# Mutating a minibinder against Bacteriocin-protection, YdeI or OmpD-Associated

The target is Bacteriocin-protection, YdeI or OmpD-Associated, possibly a single domain of it.

Target sequence: MGVLDDGERVRAADAATWRAWLAENHADSKGTWLVRGRKGFAHLHIPYEDAIRQALCFGWIDGPVRVFDDETSGLWFAPRRASSGWAGTNNARVEILEAAGQLEAAGIRAIEIAKTNGTWTMLDGPEALIEPPEFATALDAVPEARAAWDGFPPSVRTYGLTQIASAKRPETRTARIARIVSEAAAGRRP

Starting binder: DDSDDEEKEQFAQLFLYVQQKVRENPDDEALIKELQELQDETTDYVLEVDEDGNAKVKKKEDAQ

Modelled complex:
């Protein structure tokens, strides 16, 4: 049973309430469950777009969902790890937030870190379904793997490409390519 | 079997990834279908978040 089963639950009906909690807690908290409504109850809780935009202002990011009961679920929010790649949707959100003067120091710092360490653009290739040359070569060498890969849904392919792009070490990258090709040859997803 | 546990963990990470994409693109019917297909595969498992924010997979009978 995970430690986060007892994690704090934040109830915020609007962006201002959520932002106030983040302003008070973002530097010291390891993460929290933001309570959101399930179907039929969503109007009683903060919309996702509002929640993620406020979190980005403080260098926080959303994570997994957990169901609490018939009416509510929790969306995990936590400080972004420096190694975490930035989805294009979040690049776009922070550009808007920066132009509006809404980013806090922690949010600005998270962007600076990402631009310095390469994670700001790390997911651009994967999200465009661009195959790195060594991956394309490995797939083409195994016709069954190439055929299976080309048949996977786009999101599954983006996920596999993300695993390759996020490898820091060459040997990890090579191993991930080999595994993805081998699994594809057997008809299995990355 | 250790290989089964690794495959379940990899599947859990894919599931969480697709779940996030649906959250970001709620009108994308193809993504919603992908998530439903993955959800059908996880009926025996519970996804948990550890103290570092990483997803873990646990069989439902072990999730007390």

All structures and outcomes here are computed predictions, not measurements.

## 1. Q13E + E24K + L47K

Q13E + E24K + L47K is inferior to the starting binder by the score. The mutations put new charges on the binder's first helix and first strand, but neither design docks convincingly, so contacts cannot explain the drop.

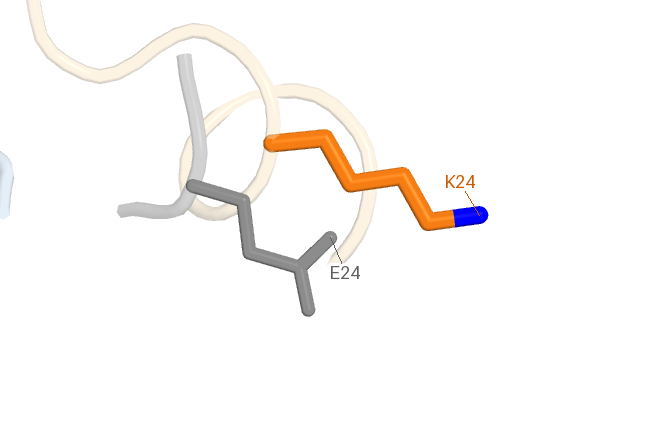
E24K, with the old binder laid onto the new pose and the old side chain gray, the new one orange; target residues, blue in these close-ups, are too distant to appear. Dashes in these pictures mark polar contacts in a single prediction; the description keeps to bonds found in a majority of the models.

## 2. Q10N + Y17R + E34M

Q10N + Y17R + E34M is computed to be unfavorable. The binder's first helix gets a shorter amide and trades a ring for a positive charge, while its second loses an acid. The binding mode stays unresolved.

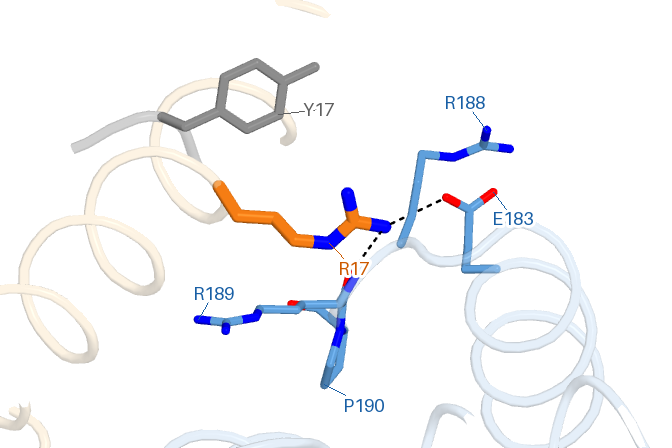
Y17R near target Glu183, Arg188, Arg189 and Pro190, with the old binder laid onto the new pose.

## 3. Y17I + E41F + A63Q

Y17I + E41F + A63Q also scores as inferior. Hydrophobic replacements on both helices and an amide in the tail yield no reliable placement to interpret. The starting binder remains the parent.

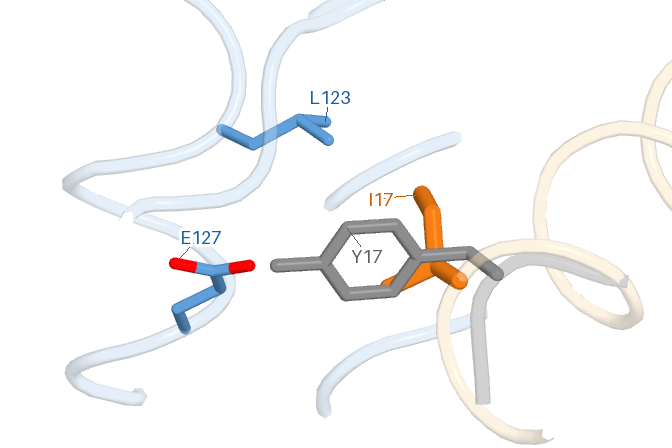
Y17I near target Leu123 and Glu127, with the old binder laid onto the new pose.

## 4. Q10K

Q10K is superior by the score and becomes the parent. The model now places the binder with confidence, and Lys10, on the first helix, forms a salt bridge with target Glu183 and a hydrogen bond to the backbone of target Arg189. Glutamine cannot form that ion pair, so the new charge plausibly helps settle the pose.

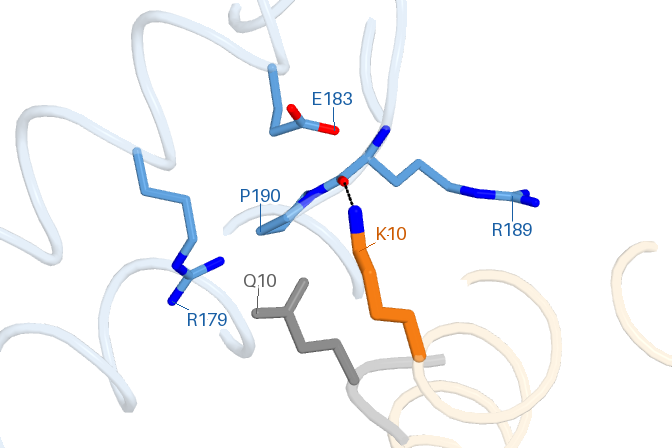
Q10K with target Arg179, Glu183, Arg189 and Pro190.

## 5. L14R + R23Y + E24Q + L47K

L14R + R23Y + E24Q + L47K is computed to be strongly unfavorable, and the pose becomes uncertain. In the parent, Leu14 nestles against target Val156, Tyr159 and Arg189, a poor setting for another positive charge. Binder Arg23 pairs with target Asp62, lies against Tyr48 and hydrogen-bonds to the Gly63 backbone, while binder Glu24 rests on target Thr89. Any of these changes could contribute.

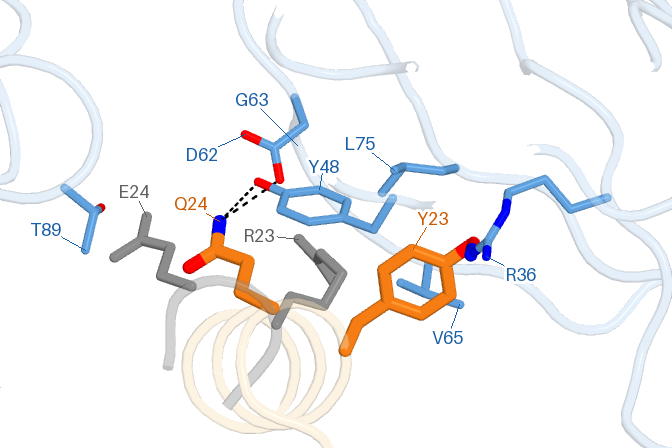
R23Y and E24Q with target Tyr48, Asp62, Gly63 and Thr89.

## 6. Q13G

By the score, Q13G is far inferior, with no dependable pose left. Binder Gln13 only grazes target Tyr159, so lost contact explains little. Glycine's flexibility may unsettle the first helix in this parent.

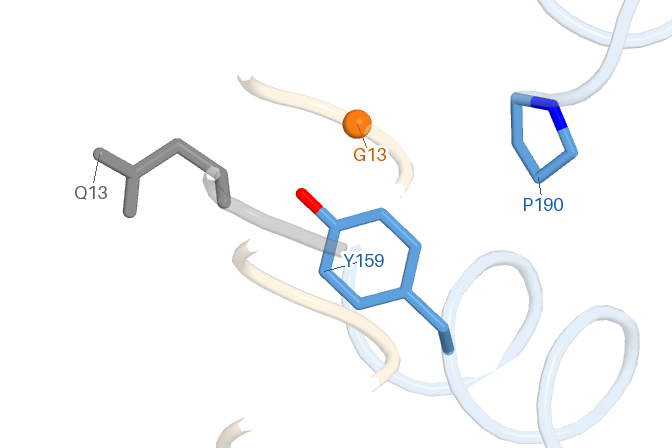
Q13G near target Tyr159 and Pro190, with the mutant laid onto the parent's pose.

## 7. L31F + E48K + E51S + D52V

L31F + E48K + E51S + D52V comes out as very unfavorable, and docking is again unresolved. Binder Leu31 only brushes target Ser155, and the three acids, in the first strand and following loop, have no persistent target partners. The contacts don't account for so large a drop.

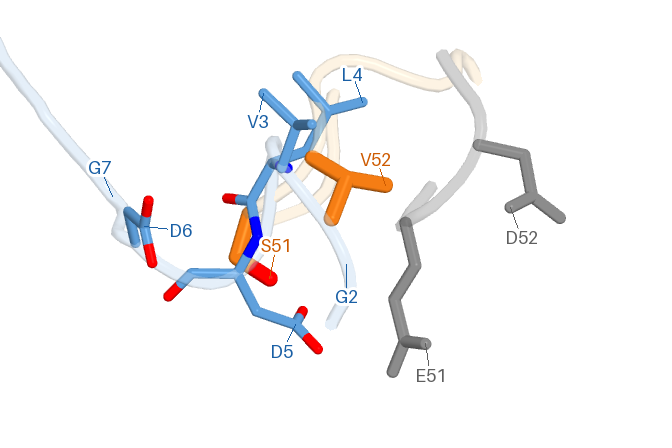
D52V and E51S near target Leu4, Asp5 and Asp6, with the mutant laid onto the parent's pose.

## 8. E24K + E34D + D50L

E24K + E34D + D50L is much inferior by the score and loses the defined pose. The parent's Glu34 lies against target Pro153 and hydrogen-bonds to both the side chain and backbone of Ser155, which a shorter aspartate may not reach. E24K also reverses the charge beside target Thr89. Binder Asp50 has no lasting contact to lose.

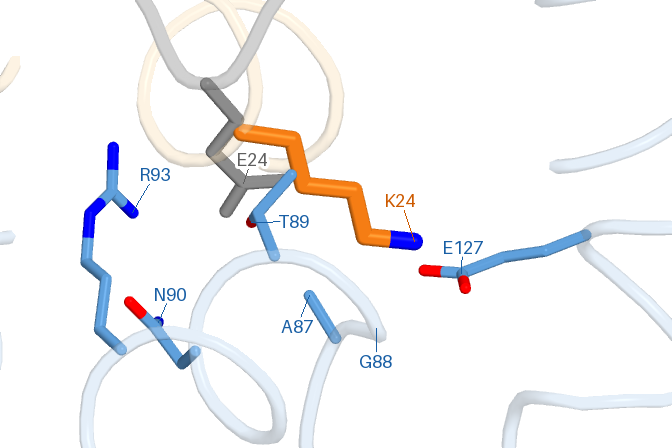
E24K near target Thr89, Asn90 and Arg93, with the mutant laid onto the parent's pose.

## 9. F11M + L16W + V49A

F11M + L16W + V49A is computed to be highly unfavorable, with no trustworthy placement. In the parent, Phe11 leans on target Arg189, Leu16 skims target Pro64, and Val49 sits against target Trp33 and Pro64. Resizing all three may spoil the fit, though their effects cannot be separated.

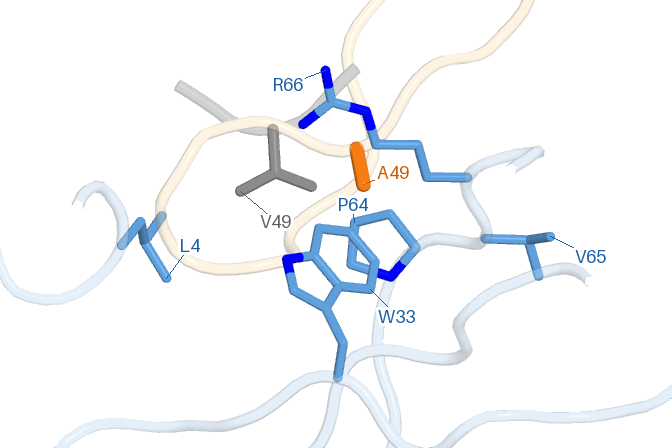
V49A near target Leu4, Trp33 and Pro64, with the mutant laid onto the parent's pose.

## 10. Y17H + E24D + E48G + K56I

Y17H + E24D + E48G + K56I is computed to be favorable, and all four carry forward. Binder His17 keeps tyrosine's contact with target Tyr159, adds Thr158 and hydrogen-bonds to the Ser155 backbone. Binder Asp24 still rests on target Thr89, but now also hydrogen-bonds to it and forms a salt bridge with Arg93. These smaller side chains seem well placed for polar pairing, though neither is tested alone. Binder Gly48 just reaches target Pro64, and Ile56 has no stable contact.

The pose also shifts. Binder Val49 gains target Trp76, and binder Asp52 and Asn54 hydrogen-bond to target Arg81. In exchange, binder Phe11 leaves target Arg189, binder Lys21 loses its salt bridge to target Glu127, and binder Glu34 loses its bond to the target's Ser155 backbone.

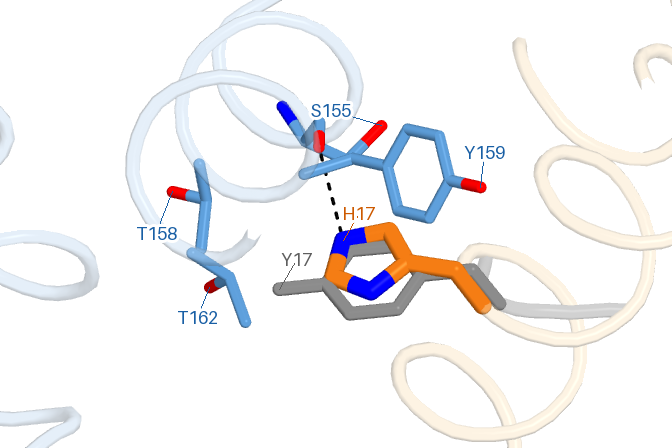
Y17H with target Ser155, Thr158, Tyr159 and Thr162.

## 11. K10R + Q39E + A63N

K10R + Q39E + A63N is superior by the score, making it the new parent. Binder Arg10 gives up the salt bridge to target Glu183 and lies against Arg179 instead. Arginines can stack despite their like charges, but the contacts don't clearly explain the gain. Binder position 39 stays off the target, and position 63 loses a faint touch on target Arg66.

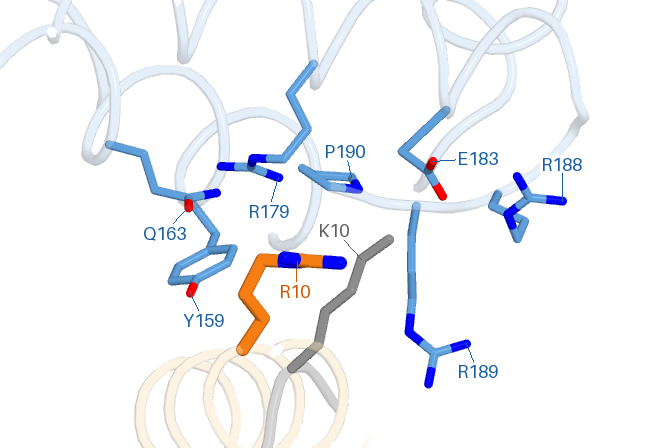
K10R with target Arg179, Glu183 and Arg189.

## 12. E61D

E61D is computed to be roughly neutral, so the parent stays. The shorter acid in the binder's tail loses a marginal contact with target Val3, and binder Val49 leaves target Trp33. Neither contact appears important.

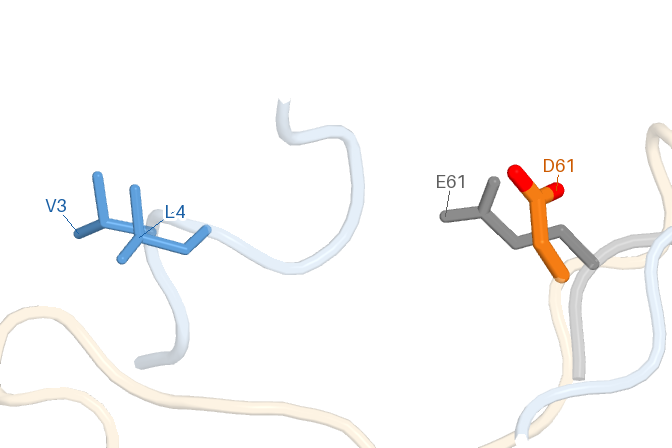
E61D with target Val3 and Leu4.

## 13. R23Y + N54W

R23Y + N54W scores as far inferior. The pose shifts, and binder Tyr23 keeps target Tyr48 and gains Val65, but loses Leu75, the Asp62 salt bridge and the Gly63 backbone bond. Binder Trp54 merely rests on target Arg81, where asparagine made a hydrogen bond. Aromatic bulk seems a poor substitute for these polar interactions.

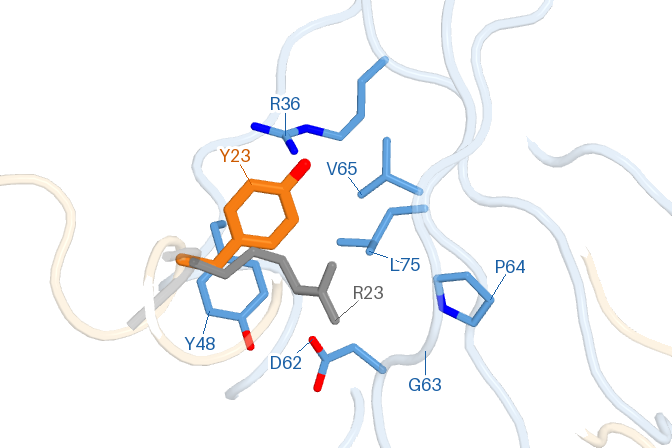
R23Y with target Tyr48, Asp62, Gly63, Val65 and Leu75.

## 14. R10Q + D24E + T43P

R10Q + D24E + T43P is computed to be unfavorable. The binder adopts a different pose, in which Gln10 no longer meets target Arg179 and Glu24 holds neither target Thr89 nor Arg93. Undoing both earlier mutations is a likely cause, although the loop proline, which has no regular target contact, could contribute.

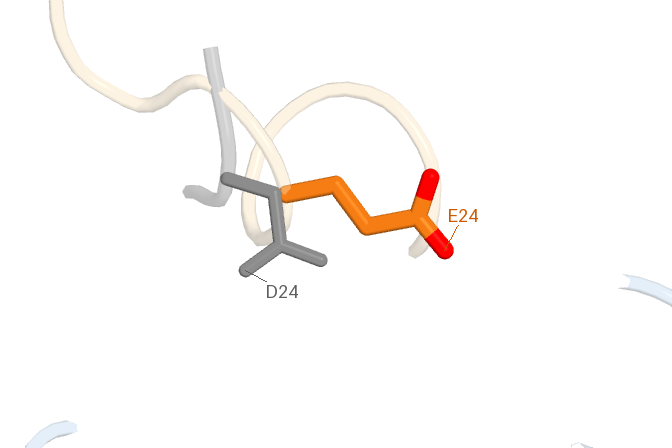
D24E, with the old binder laid onto the new pose and no target residue near enough to draw.

## 15. L38V

L38V alone is markedly inferior by the score. Both side chains only graze target Arg189. Elsewhere, binder Val49 trades target Trp33 for Leu4, and binder Lys58 meets target Asp5, which hardly explains a large loss. Valine, smaller and less suited to helices, may support the binder's second helix poorly.

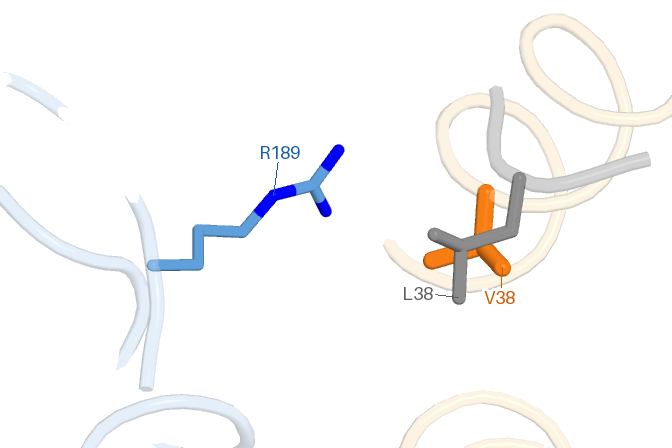
L38V with target Arg189.

## 16. R10K + L47H

R10K + L47H comes out unfavorable. Binder Lys10 recovers its bonds to target Glu183 and the Arg189 backbone, but binder His47 loses leucine's hydrophobic contact with target Pro64. Binder Leu16 also leaves target Gly63, both hydrogen bonds to target Arg81 disappear, and binder Glu7 approaches the like-charged target Glu183. These costs may outweigh the restored salt bridge.

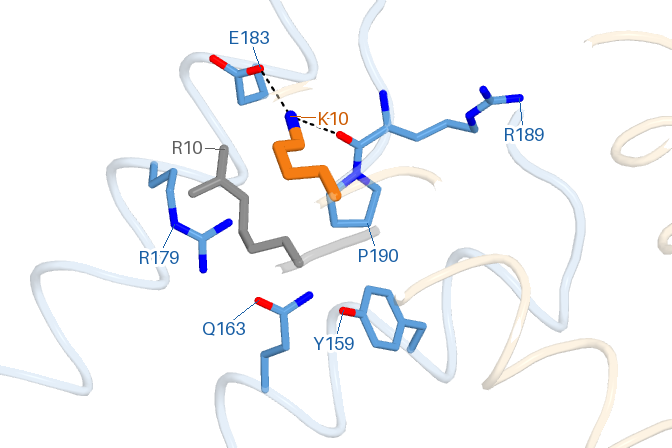
R10K with target Arg179, Glu183, Arg189 and Pro190.

## 17. Q13G + V57M

Q13G + V57M is superior by the score, and both mutations are kept. Binder Gly13 retains only a trace of glutamine's contact with target Tyr159, and Met57, on the second strand, stays off the target. Binder Arg23 gains target Val65, while binder Val49 loses target Trp33. None of this clearly explains the gain. Since Q13G alone was very unfavorable in mutant 6, its effect apparently depends on the surrounding sequence, perhaps including Met57.

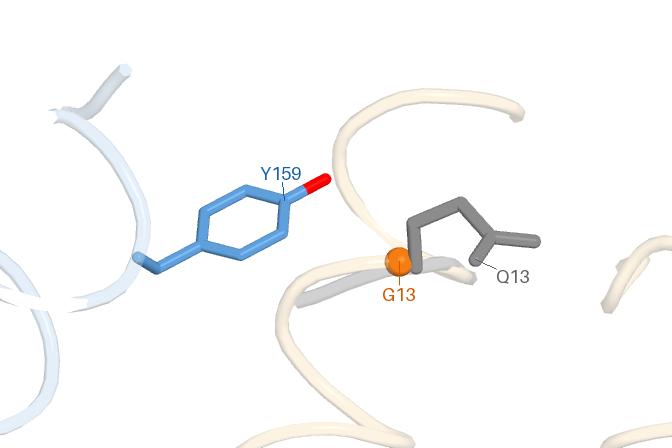
Q13G with target Tyr159.

## 18. F15L + E29P + T43P

F15L + E29P + T43P is about level with the parent by the score and is not kept. None of these binder positions holds a target contact before or after, which may explain the tolerance. Binder His17 gains a contact with target Ser155.

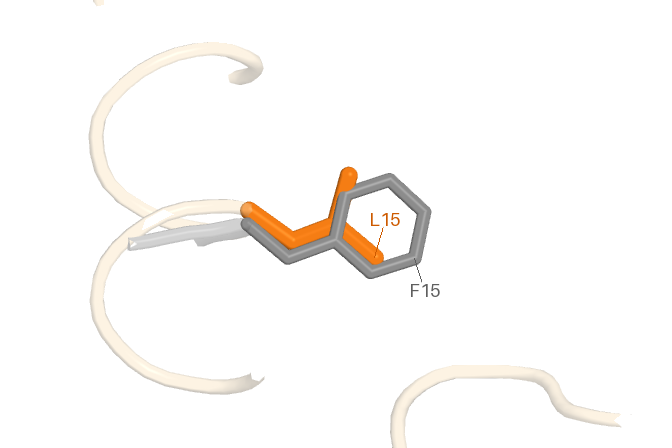
F15L, with no target residue near enough to draw.

## What this target wants

Mutant 17 is the best design, far superior to the start by the score and with a confidently predicted interface. It carries Q10R + Q13G + Y17H + E24D + Q39E + E48G + K56I + V57M + A63N.

Final binder: DDSDDEEKERFAGLFLHVQQKVRDNPDDEALIKELQELEDETTDYVLGVDEDGNAIMKKKEDNQ

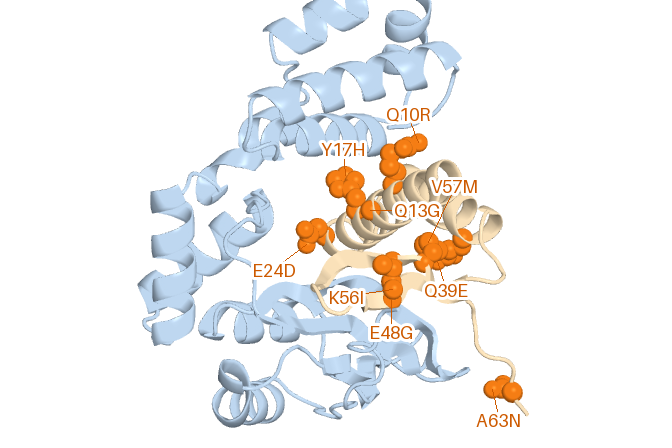
The final complex, with the target pale blue, the binder pale orange and side chains that differ from the start as orange spheres.

On the binder's first helix, the predictions favor a long, basic side chain at position 10, near target Arg179 and Glu183. They favor hydrophobic Leu14 against target Val156 and Tyr159, and His17, a ring that can hydrogen-bond, by target Ser155. Binder Arg23 complements target Asp62, and the short acid Asp24 suits target Thr89 and Arg93. On the second helix, binder Glu34 bonds to target Ser155 and binder Glu41 pairs with target Arg189.

On the binder's strands, the modelled interface uses aliphatic Leu47 and Val49 over target Pro64, with Val49 also reaching target Leu4 and Trp76. Polar Asn54 meets target Arg81, and Lys58 pairs with target Asp5 and Asp6.

The predictions argue against valine at binder position 38 and, less firmly because they come in combinations, against tyrosine at 23, lysine at 24 and polar residues at 47. Glycine at 13 is favored only in the later sequence, so a mutation is best judged afresh in each parent.